The target was a helix-turn-helix domain-containing protein from Sphingomonadales, possibly one domain of a longer chain, and the binder was a 126-residue nanobody. All structures and binding changes described here came from a computational model assessing predicted interfaces, and none was measured.

Target sequence: MAQTATNQGLKEMQRKTLKVKEVAQALGISRTTIYKLISQGELQRIKLGASTLIAAESVDALLQRHAV

Starting design: EVQLVESGGGLVQPGGSLRLSCAASGRTFSLLVMAWFRQAPGQEREFVAGILLGIGRLLYADSVRGRFTNSRDNSKNTLYLQMNSLRAEDTAVYYCAALARIRSLRILSSRGYDYWGQGTLVTVSS

This is the structural model for those sequences.
């Protein structure tokens, strides 16, 4: 099941879910802003029990919408 | 600050391949995004491919998806663009760009980037 080993080749295989902290750090914005974007439907959260993750494709869509 | 140096451009026939390199130096630890843009004569710079450095998320323009692959060599602070199945419309000067601050989420626009390389010419012609 640990088929996602980290190495140079696996950096090209993209994760489907991301942690809130990771997205906040990558975009240089606060976690509060991330949750605001989720509440506005700009980012898609994925709940797994108590954990909140972000659908990686929703980050792509967010960036594409704001680019225009 | 940050300096970006592109290399790898040249003349290639349609259907051919090239690999571009962008070597980054200076205060590279502060960068959030690195990207490739291209500019054909008479056109504005257009986004080609990019990477969100903190999470390794790869982004591609629809026109190059499936043909171009972005990758990064962490040990060399170098961003690569592997270009396959090249077409005449890919002819352009290719620029490496980077930003350390996202002031707006417009990272697919050239206007959001702080640092630029000198460009490397790619010509796809028979």
């Amino acid at each position: 099941m640990a088929q996602t080993a980290t190495n140079q080749g696996l950096k090209e295989m993209q994760r489907k879910t991301l942690k809130v902290k990771e997205v906040a750090q990558a975009l240089g914005i606060s976690r509060t802003t991330i949750y605001k974007l989720i509440s506005q439907g700009e980012l898609q959260r994925i709940k797994l029990g108590a954990s909140t993750l972000i659908a990686a494709e929703s980050v792509d869509a967010l960036l594409q919408r704001h680019a225009v | 600050e940050v300096q970006l140096v592109e290399s790898g451009g040249g003349l290639v026939q349609p259907g051919g391949s090239l690999r571009l390199s962008c070597a980054a130096s200076g205060r590279t630890f502060s960068l959030l995004v690195m990207a490739w843009f291209r500019q054909a004569p008479g056109q504005e710079r257009e986004f080609v491919a990019g990477i969100l450095l903190g999470i390794g998320r790869l982004l591609y323009a629809d026109s190059v998806r499936g043909r171009f692959t972005n990758s990064r060599d962490n040990s060399k602070n170098t961003l690569y663009l592997q270009m396959n199945s090249l077409r005449a419309e890919d002819t352009a000067v290719y620029y490496c760009a980077a930003l350390a601050r996202i002031r707006s989420l417009r990272i697919l626009s050239s206007r959001g980037y702080d640092y630029w390389g000198q460009g490397t010419l790619v010509t796809v012609s028979s």

Residues are numbered sequentially along each chain, without an antibody numbering scheme. The starting design sat on the target through CDR2 and CDR3. In CDR2, L52 lay against target L27 and L63, I55 against target E22 and A26, and L59 against target D60. Binder R57 formed a salt bridge with target D60 and hydrogen bonds to target Q14 and the R15 backbone, while the backbone of binder L58 also bonded to Q14. In CDR3, I102 met target L27, and residues 105 to 108 covered the target's C-terminal stretch from L62 to A67.

## Trial 1: S104->N

S104->N rendered the binder more potent at binding the target, as predicted. The CDR3 serine had made no lasting contact, and asparagine only grazed target H66. Nearby, binder R106 moved off H66 to rest on target V68 and hydrogen-bond to its backbone, so the benefit may have been indirect. N104 was carried forward.

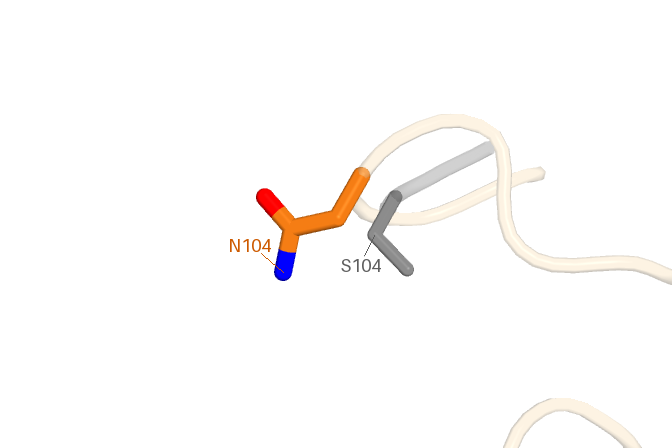
S104->N, with no target residue near enough to draw; close-ups show the old side chain in gray, the new one in orange and target residues in blue. Here and below, any dashes link polar atoms that lie close in one sampled model; the text counts only contacts that most of the models share.

## Trial 2: R57->Y

R57->Y probably left the binder holding the target about as tightly, according to the model. Arginine's salt bridge to target D60 and its bond to the R15 backbone were lost. In a shifted pose, tyrosine hydrogen-bonded to D60 and lay against target Q14, L18 and A56, apparently compensating for the missing charge. R57 was retained.

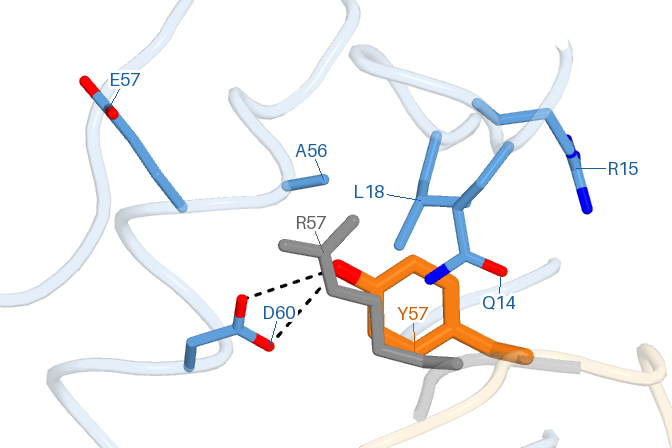
R57->Y with target Q14, R15, L18, A56 and D60.

## Trial 3: L32->I

The predicted effect of L32->I, relative to the best design so far, was to reduce binding. This CDR1 leucine only brushed target Q25 to G28, and isoleucine did much the same. However, binder L52 lost target L27, binder L59 lost target D60, and binder R106 lost its bond to target V68. Branching nearer the backbone may have disturbed the neighbouring loops, and L32 stayed.

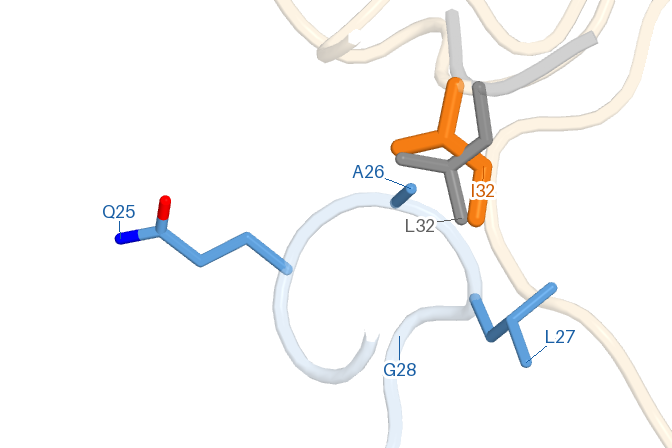
L32->I beside target Q25, A26, L27 and G28.

## Trial 4: L105->T

Relative to the best design so far, L105->T greatly weakened the modelled association with the target. Leucine in CDR3 had rested on target L62 and H66, whereas threonine only skimmed H66 and the pose moved. A short, polar side chain was presumably a poor cover for the hydrophobic L62. The swap was dropped.

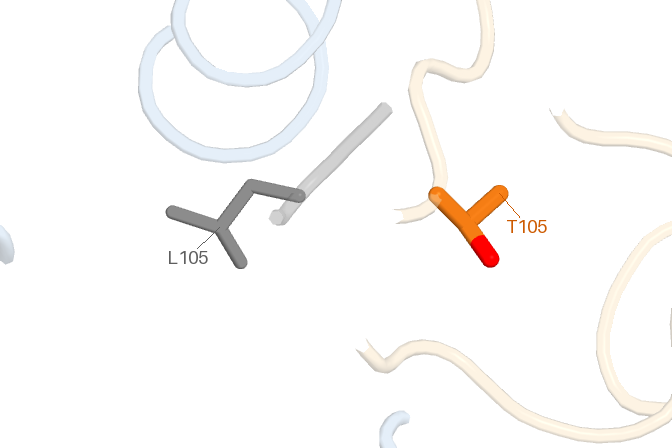
L105->T, with the old binder laid onto the new pose and no target residue near enough to draw.

## Trial 5: L59->D

The binder carrying L59->D showed a large loss of predicted affinity. Leucine had lain against target D60, but with aspartate the model could not place the binder reliably. A carboxylate here would face the like charge of D60, making repulsion a plausible cause. L59 was kept.

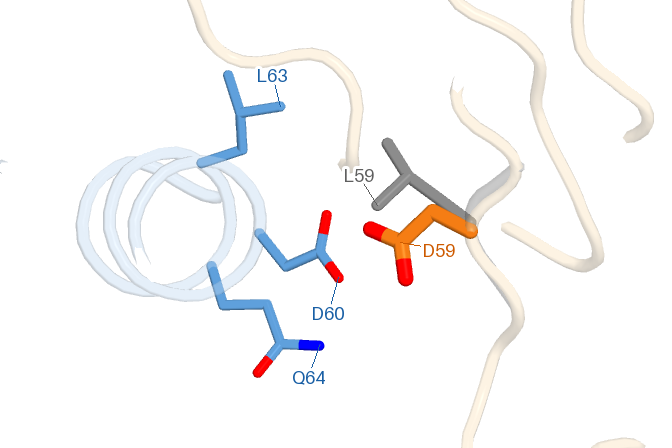
L59->D laid onto the earlier design's pose, with target D60, L63 and Q64.

## Trial 6: I55->F

I55->F made the binder less potent in the prediction. Phenylalanine kept isoleucine's contact with target A26 but exchanged E22 for L18, and binder R106 came away from target V68. The ring preserved hydrophobic character, yet may have been too bulky to sit as isoleucine did. It was not adopted.

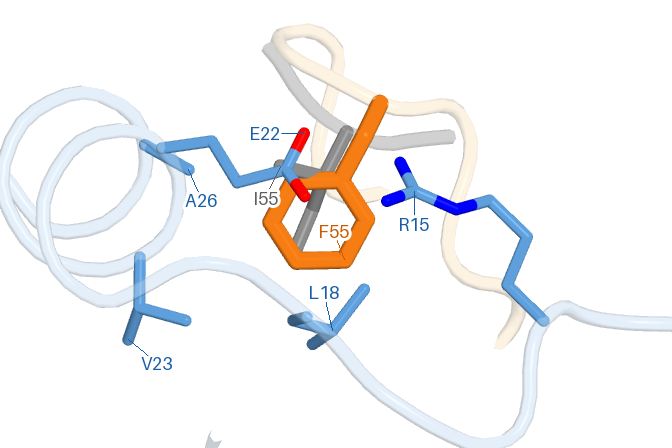
I55->F among target R15, L18, E22, V23 and A26.

## Trial 7: G54->K

G54->K probably left the binder gripping the target more tightly, by the model's estimate. Glycine had offered no steady contact, while lysine lay along helical target residues Q25 and A26. The pose shifted and binder L52 lost target L27. No salt bridge appeared, so the gain more likely reflected the long side chain covering additional surface. K54 joined N104 in the best design so far.

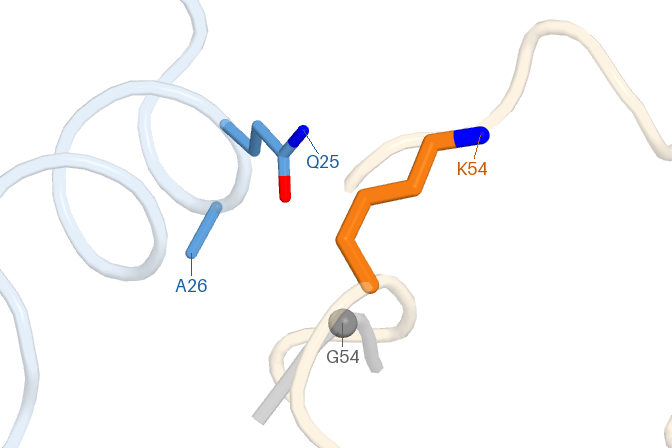
G54->K with target Q25 and A26.

## Trial 8: S109->Y

What S109->Y did to computed binding was to reduce it. The CDR3 serine had no regular partner, whereas tyrosine hydrogen-bonded to the backbone of target L63 and pressed against L63, H66 and A67. These added contacts did not explain the loss, although the accompanying shift in pose might have carried a cost. S109 remained.

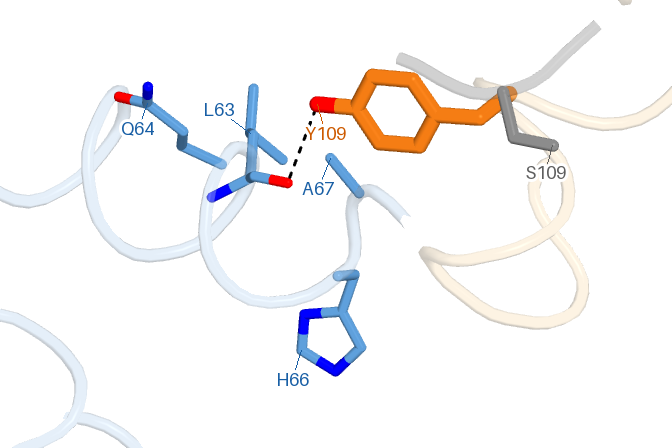
S109->Y with target L63, Q64, H66 and A67.

## Trial 9: I55->D

Relative to the best design so far, I55->D sharply weakened the predicted association. Isoleucine by now touched target L18, E22 and A26, and aspartate yielded no dependable binding arrangement. It would put a charge against two nonpolar residues and beside the acidic E22, both likely to be unfavourable. The swap was discarded.

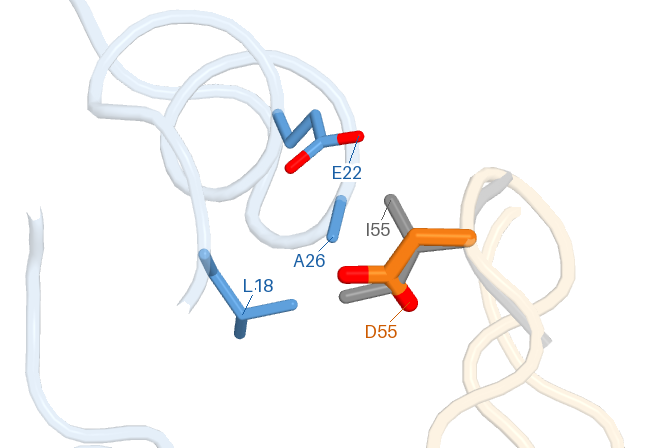
I55->D laid onto the earlier design's pose, with target L18, E22 and A26.

## Trial 10: N104->S

The binder carrying N104->S, a return to the starting residue, showed a loss of computed affinity. Both side chains merely grazed target H66, and with serine, binder L105 and R106 even gained contacts with target L63 and H66, respectively. The contacts thus gave no explanation, but the preference for asparagine held with K54 present. N104 was kept.

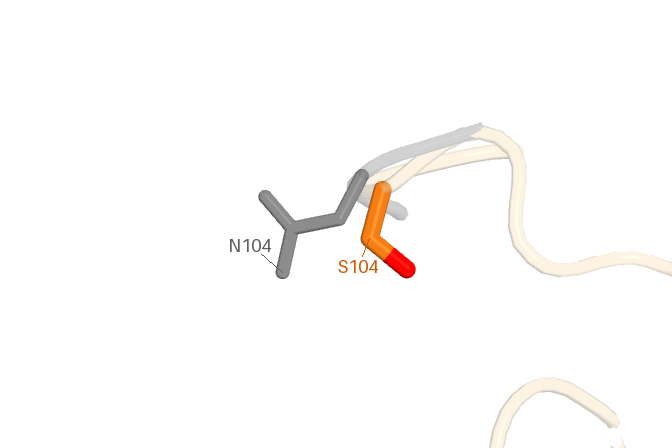
N104->S, with no target residue near enough to draw.

## Trial 11: I55->Q

I55->Q rendered the binder far less potent, as modelled. Isoleucine's seat on target L18, E22 and A26 gave way to a complex that could not be predicted with confidence. Glutamine is neutral, so charge repulsion alone could not account for the results at this position, which more likely needed a nonpolar side chain. I55 stayed.

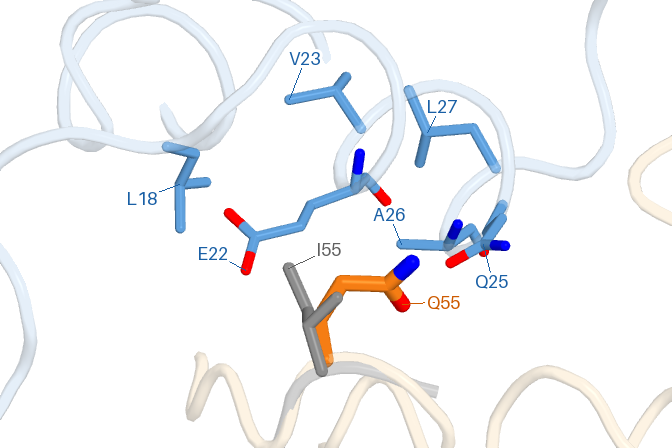
I55->Q laid onto the earlier design's pose, with target L18, E22, A26 and L27.

## Trial 12: L52->V

L52->V probably left the binder attached about as tightly in the model. Leucine had spanned target A26 and L63, while the shorter valine reached only A26. In the shifted pose, binder K54 lost target Q25 and binder R106 gained target H66, changes that may have roughly balanced. L52 was retained.

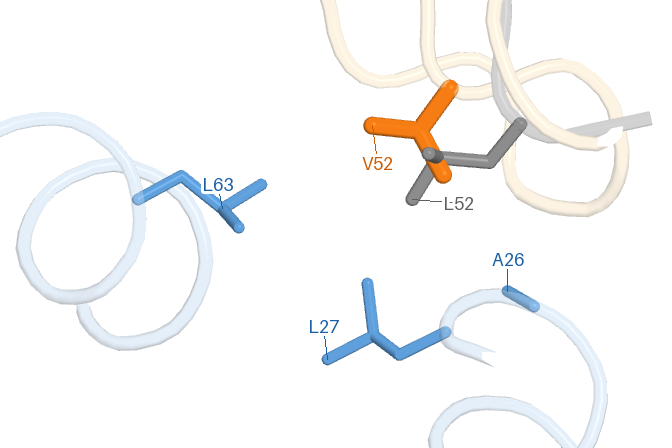
L52->V with target A26, L27 and L63.

## Trial 13: L52->I

The effect of L52->I on predicted binding was to reduce it greatly. Isoleucine kept target A26 and lost L63, just as valine had, so the contacts did not explain the size of the drop. Side-chain shape may have mattered, since isoleucine and leucine are isomers of similar hydrophobicity. The swap was not kept.

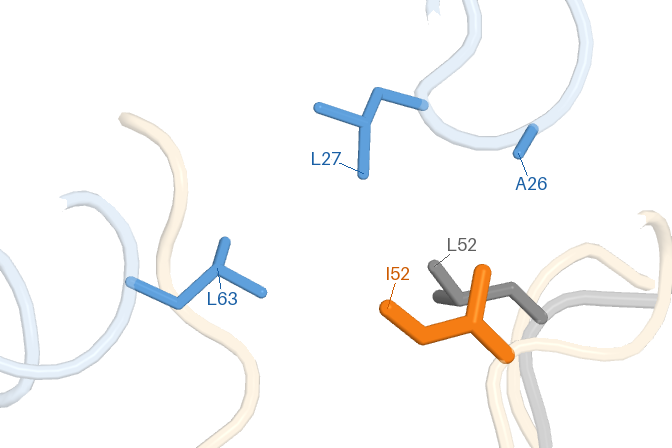
L52->I with target A26, L27 and L63.

## Trial 14: I102->K

Relative to the best design so far, I102->K weakened the computed association. The CDR3 isoleucine had rested on target L27, but lysine made only glancing contact with L27 and G28. Binder L105 picked up L27, while binder L59 lost target D60. A flexible, charged side chain seemed a poorer partner for the target leucine, and I102 remained.

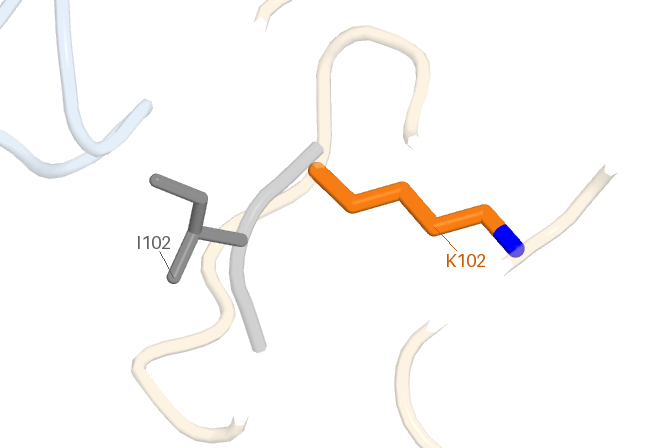
I102->K, with the old binder laid onto the new pose and no target residue near enough to draw.

## Trial 15: L52->A

The binder carrying L52->A showed a loss of predicted affinity. Alanine held neither of leucine's partners, target A26 and L63. Binder L59 gained L63, but binder K54 lost target Q25. A methyl group was probably too small to reach the surface, although size alone could not explain why isoleucine had fared worse still. L52 stayed.

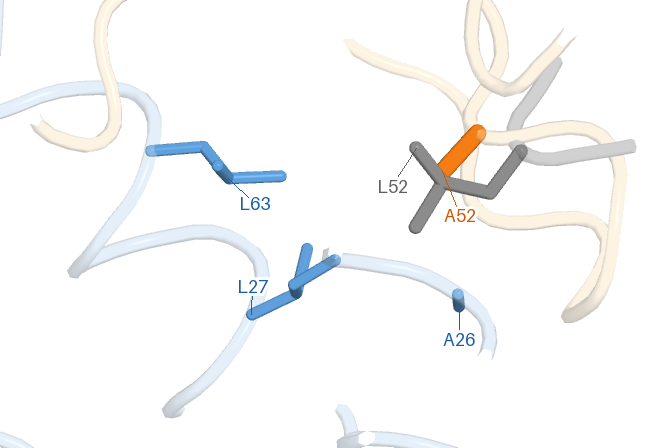
L52->A with target A26, L27 and L63.

## Trial 16: L105->P

L105->P rendered the binder neither more nor less potent in the prediction. Proline's ring lay on target L62, as leucine did in the best design so far. Set beside the threonine result, this suggested that nonpolar contact with L62 mattered more than side-chain length. L105 was retained.

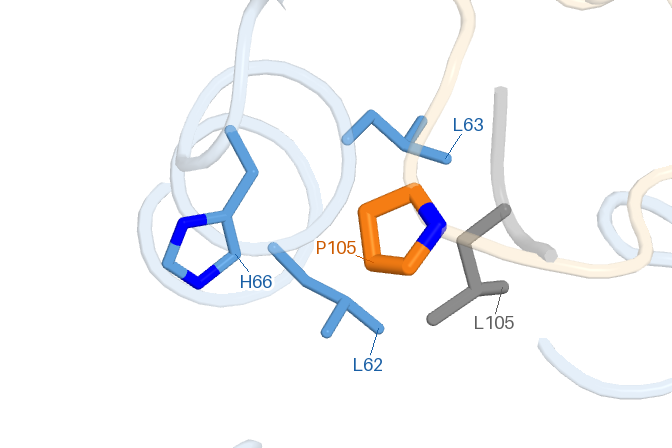
L105->P with target L62, L63 and H66.

## Trial 17: L32->P

L32->P probably left modelled binding about as tight as before. Proline gave up leucine's faint contacts with target Q25 to G28. The pose shifted, and binder R57, L59 and L105 gained contacts with target Q14, L63 and L27, respectively. Direct contact from this CDR1 position therefore appeared dispensable, but the swap was not carried forward.

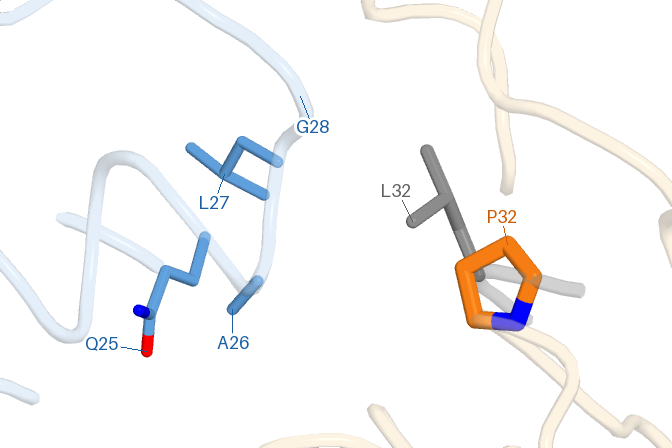
L32->P beside target Q25, A26, L27 and G28.

## Trial 18: I107->V

What I107->V did to predicted binding was to improve it. Valine, one methylene group smaller, kept this CDR3 position on target L63. The pose shifted, bringing binder S109 onto target A67 and taking binder L59 off target D60. The smaller side chain may have let the loop settle more comfortably on the helix. V107 was carried forward.

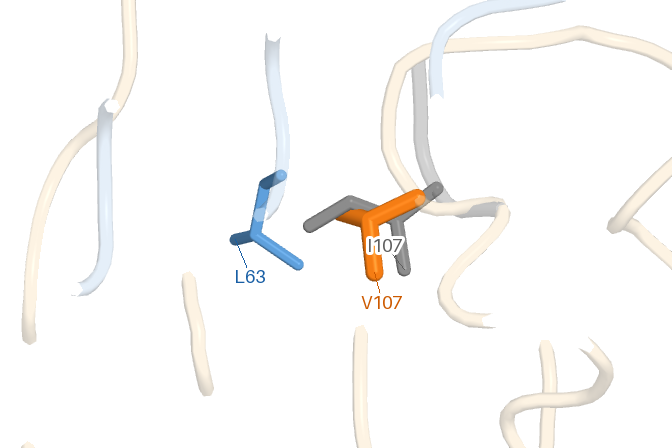
I107->V against target L63.

## The final design

The best design overall carried G54->K + S104->N + I107->V. It had a confidently modelled interface and was predicted to bind far better than the starting design.

Final sequence: EVQLVESGGGLVQPGGSLRLSCAASGRTFSLLVMAWFRQAPGQEREFVAGILLKIGRLLYADSVRGRFTNSRDNSKNTLYLQMNSLRAEDTAVYYCAALARIRNLRVLSSRGYDYWGQGTLVTVSS

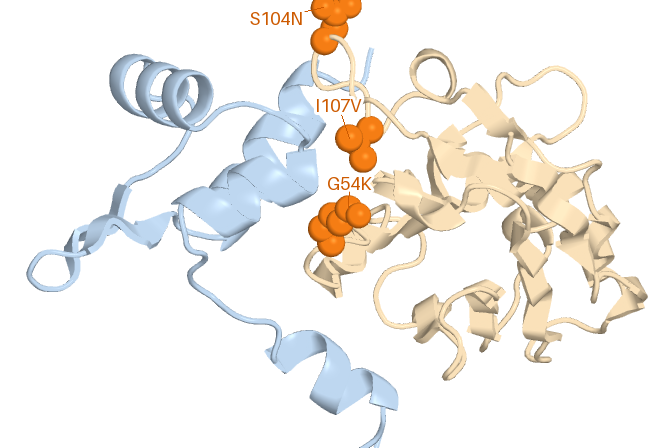
The whole final complex, with the target in pale blue, the binder in pale orange and the side chains that differ from the start as orange spheres.

## What the target wants from a binder

The predictions favoured largely nonpolar coverage of two helical patches, target E22 to L27 and target L62 to H66. On the first, binder position 55 did best with isoleucine, position 102 preferred isoleucine to lysine, position 52 accepted leucine or valine, and lysine at 54 added contact with target Q25 and A26. On the second, binder position 105 took leucine or proline against target L62, and 107 preferred valine to isoleucine against target L63. Asparagine was favoured over serine at binder position 104 despite little direct contact.

Alongside these patches, binder position 57 engaged target D60 about equally well through an arginine salt bridge or a tyrosine hydrogen bond. Binder L58 and R106 made hydrogen bonds to target Q14 and V68, and binder L108 covered target L63, Q64 and A67, but these three positions were never varied.

The predictions most strongly disfavoured aspartate at binder positions 55 and 59, next to acidic target residues, along with glutamine at 55, threonine at 105 and isoleucine at 52. Smaller penalties came with aromatic rings at 55 and 109, alanine at 52 and isoleucine at 32. Neither extra contacts nor chemically conservative swaps guaranteed better predicted binding.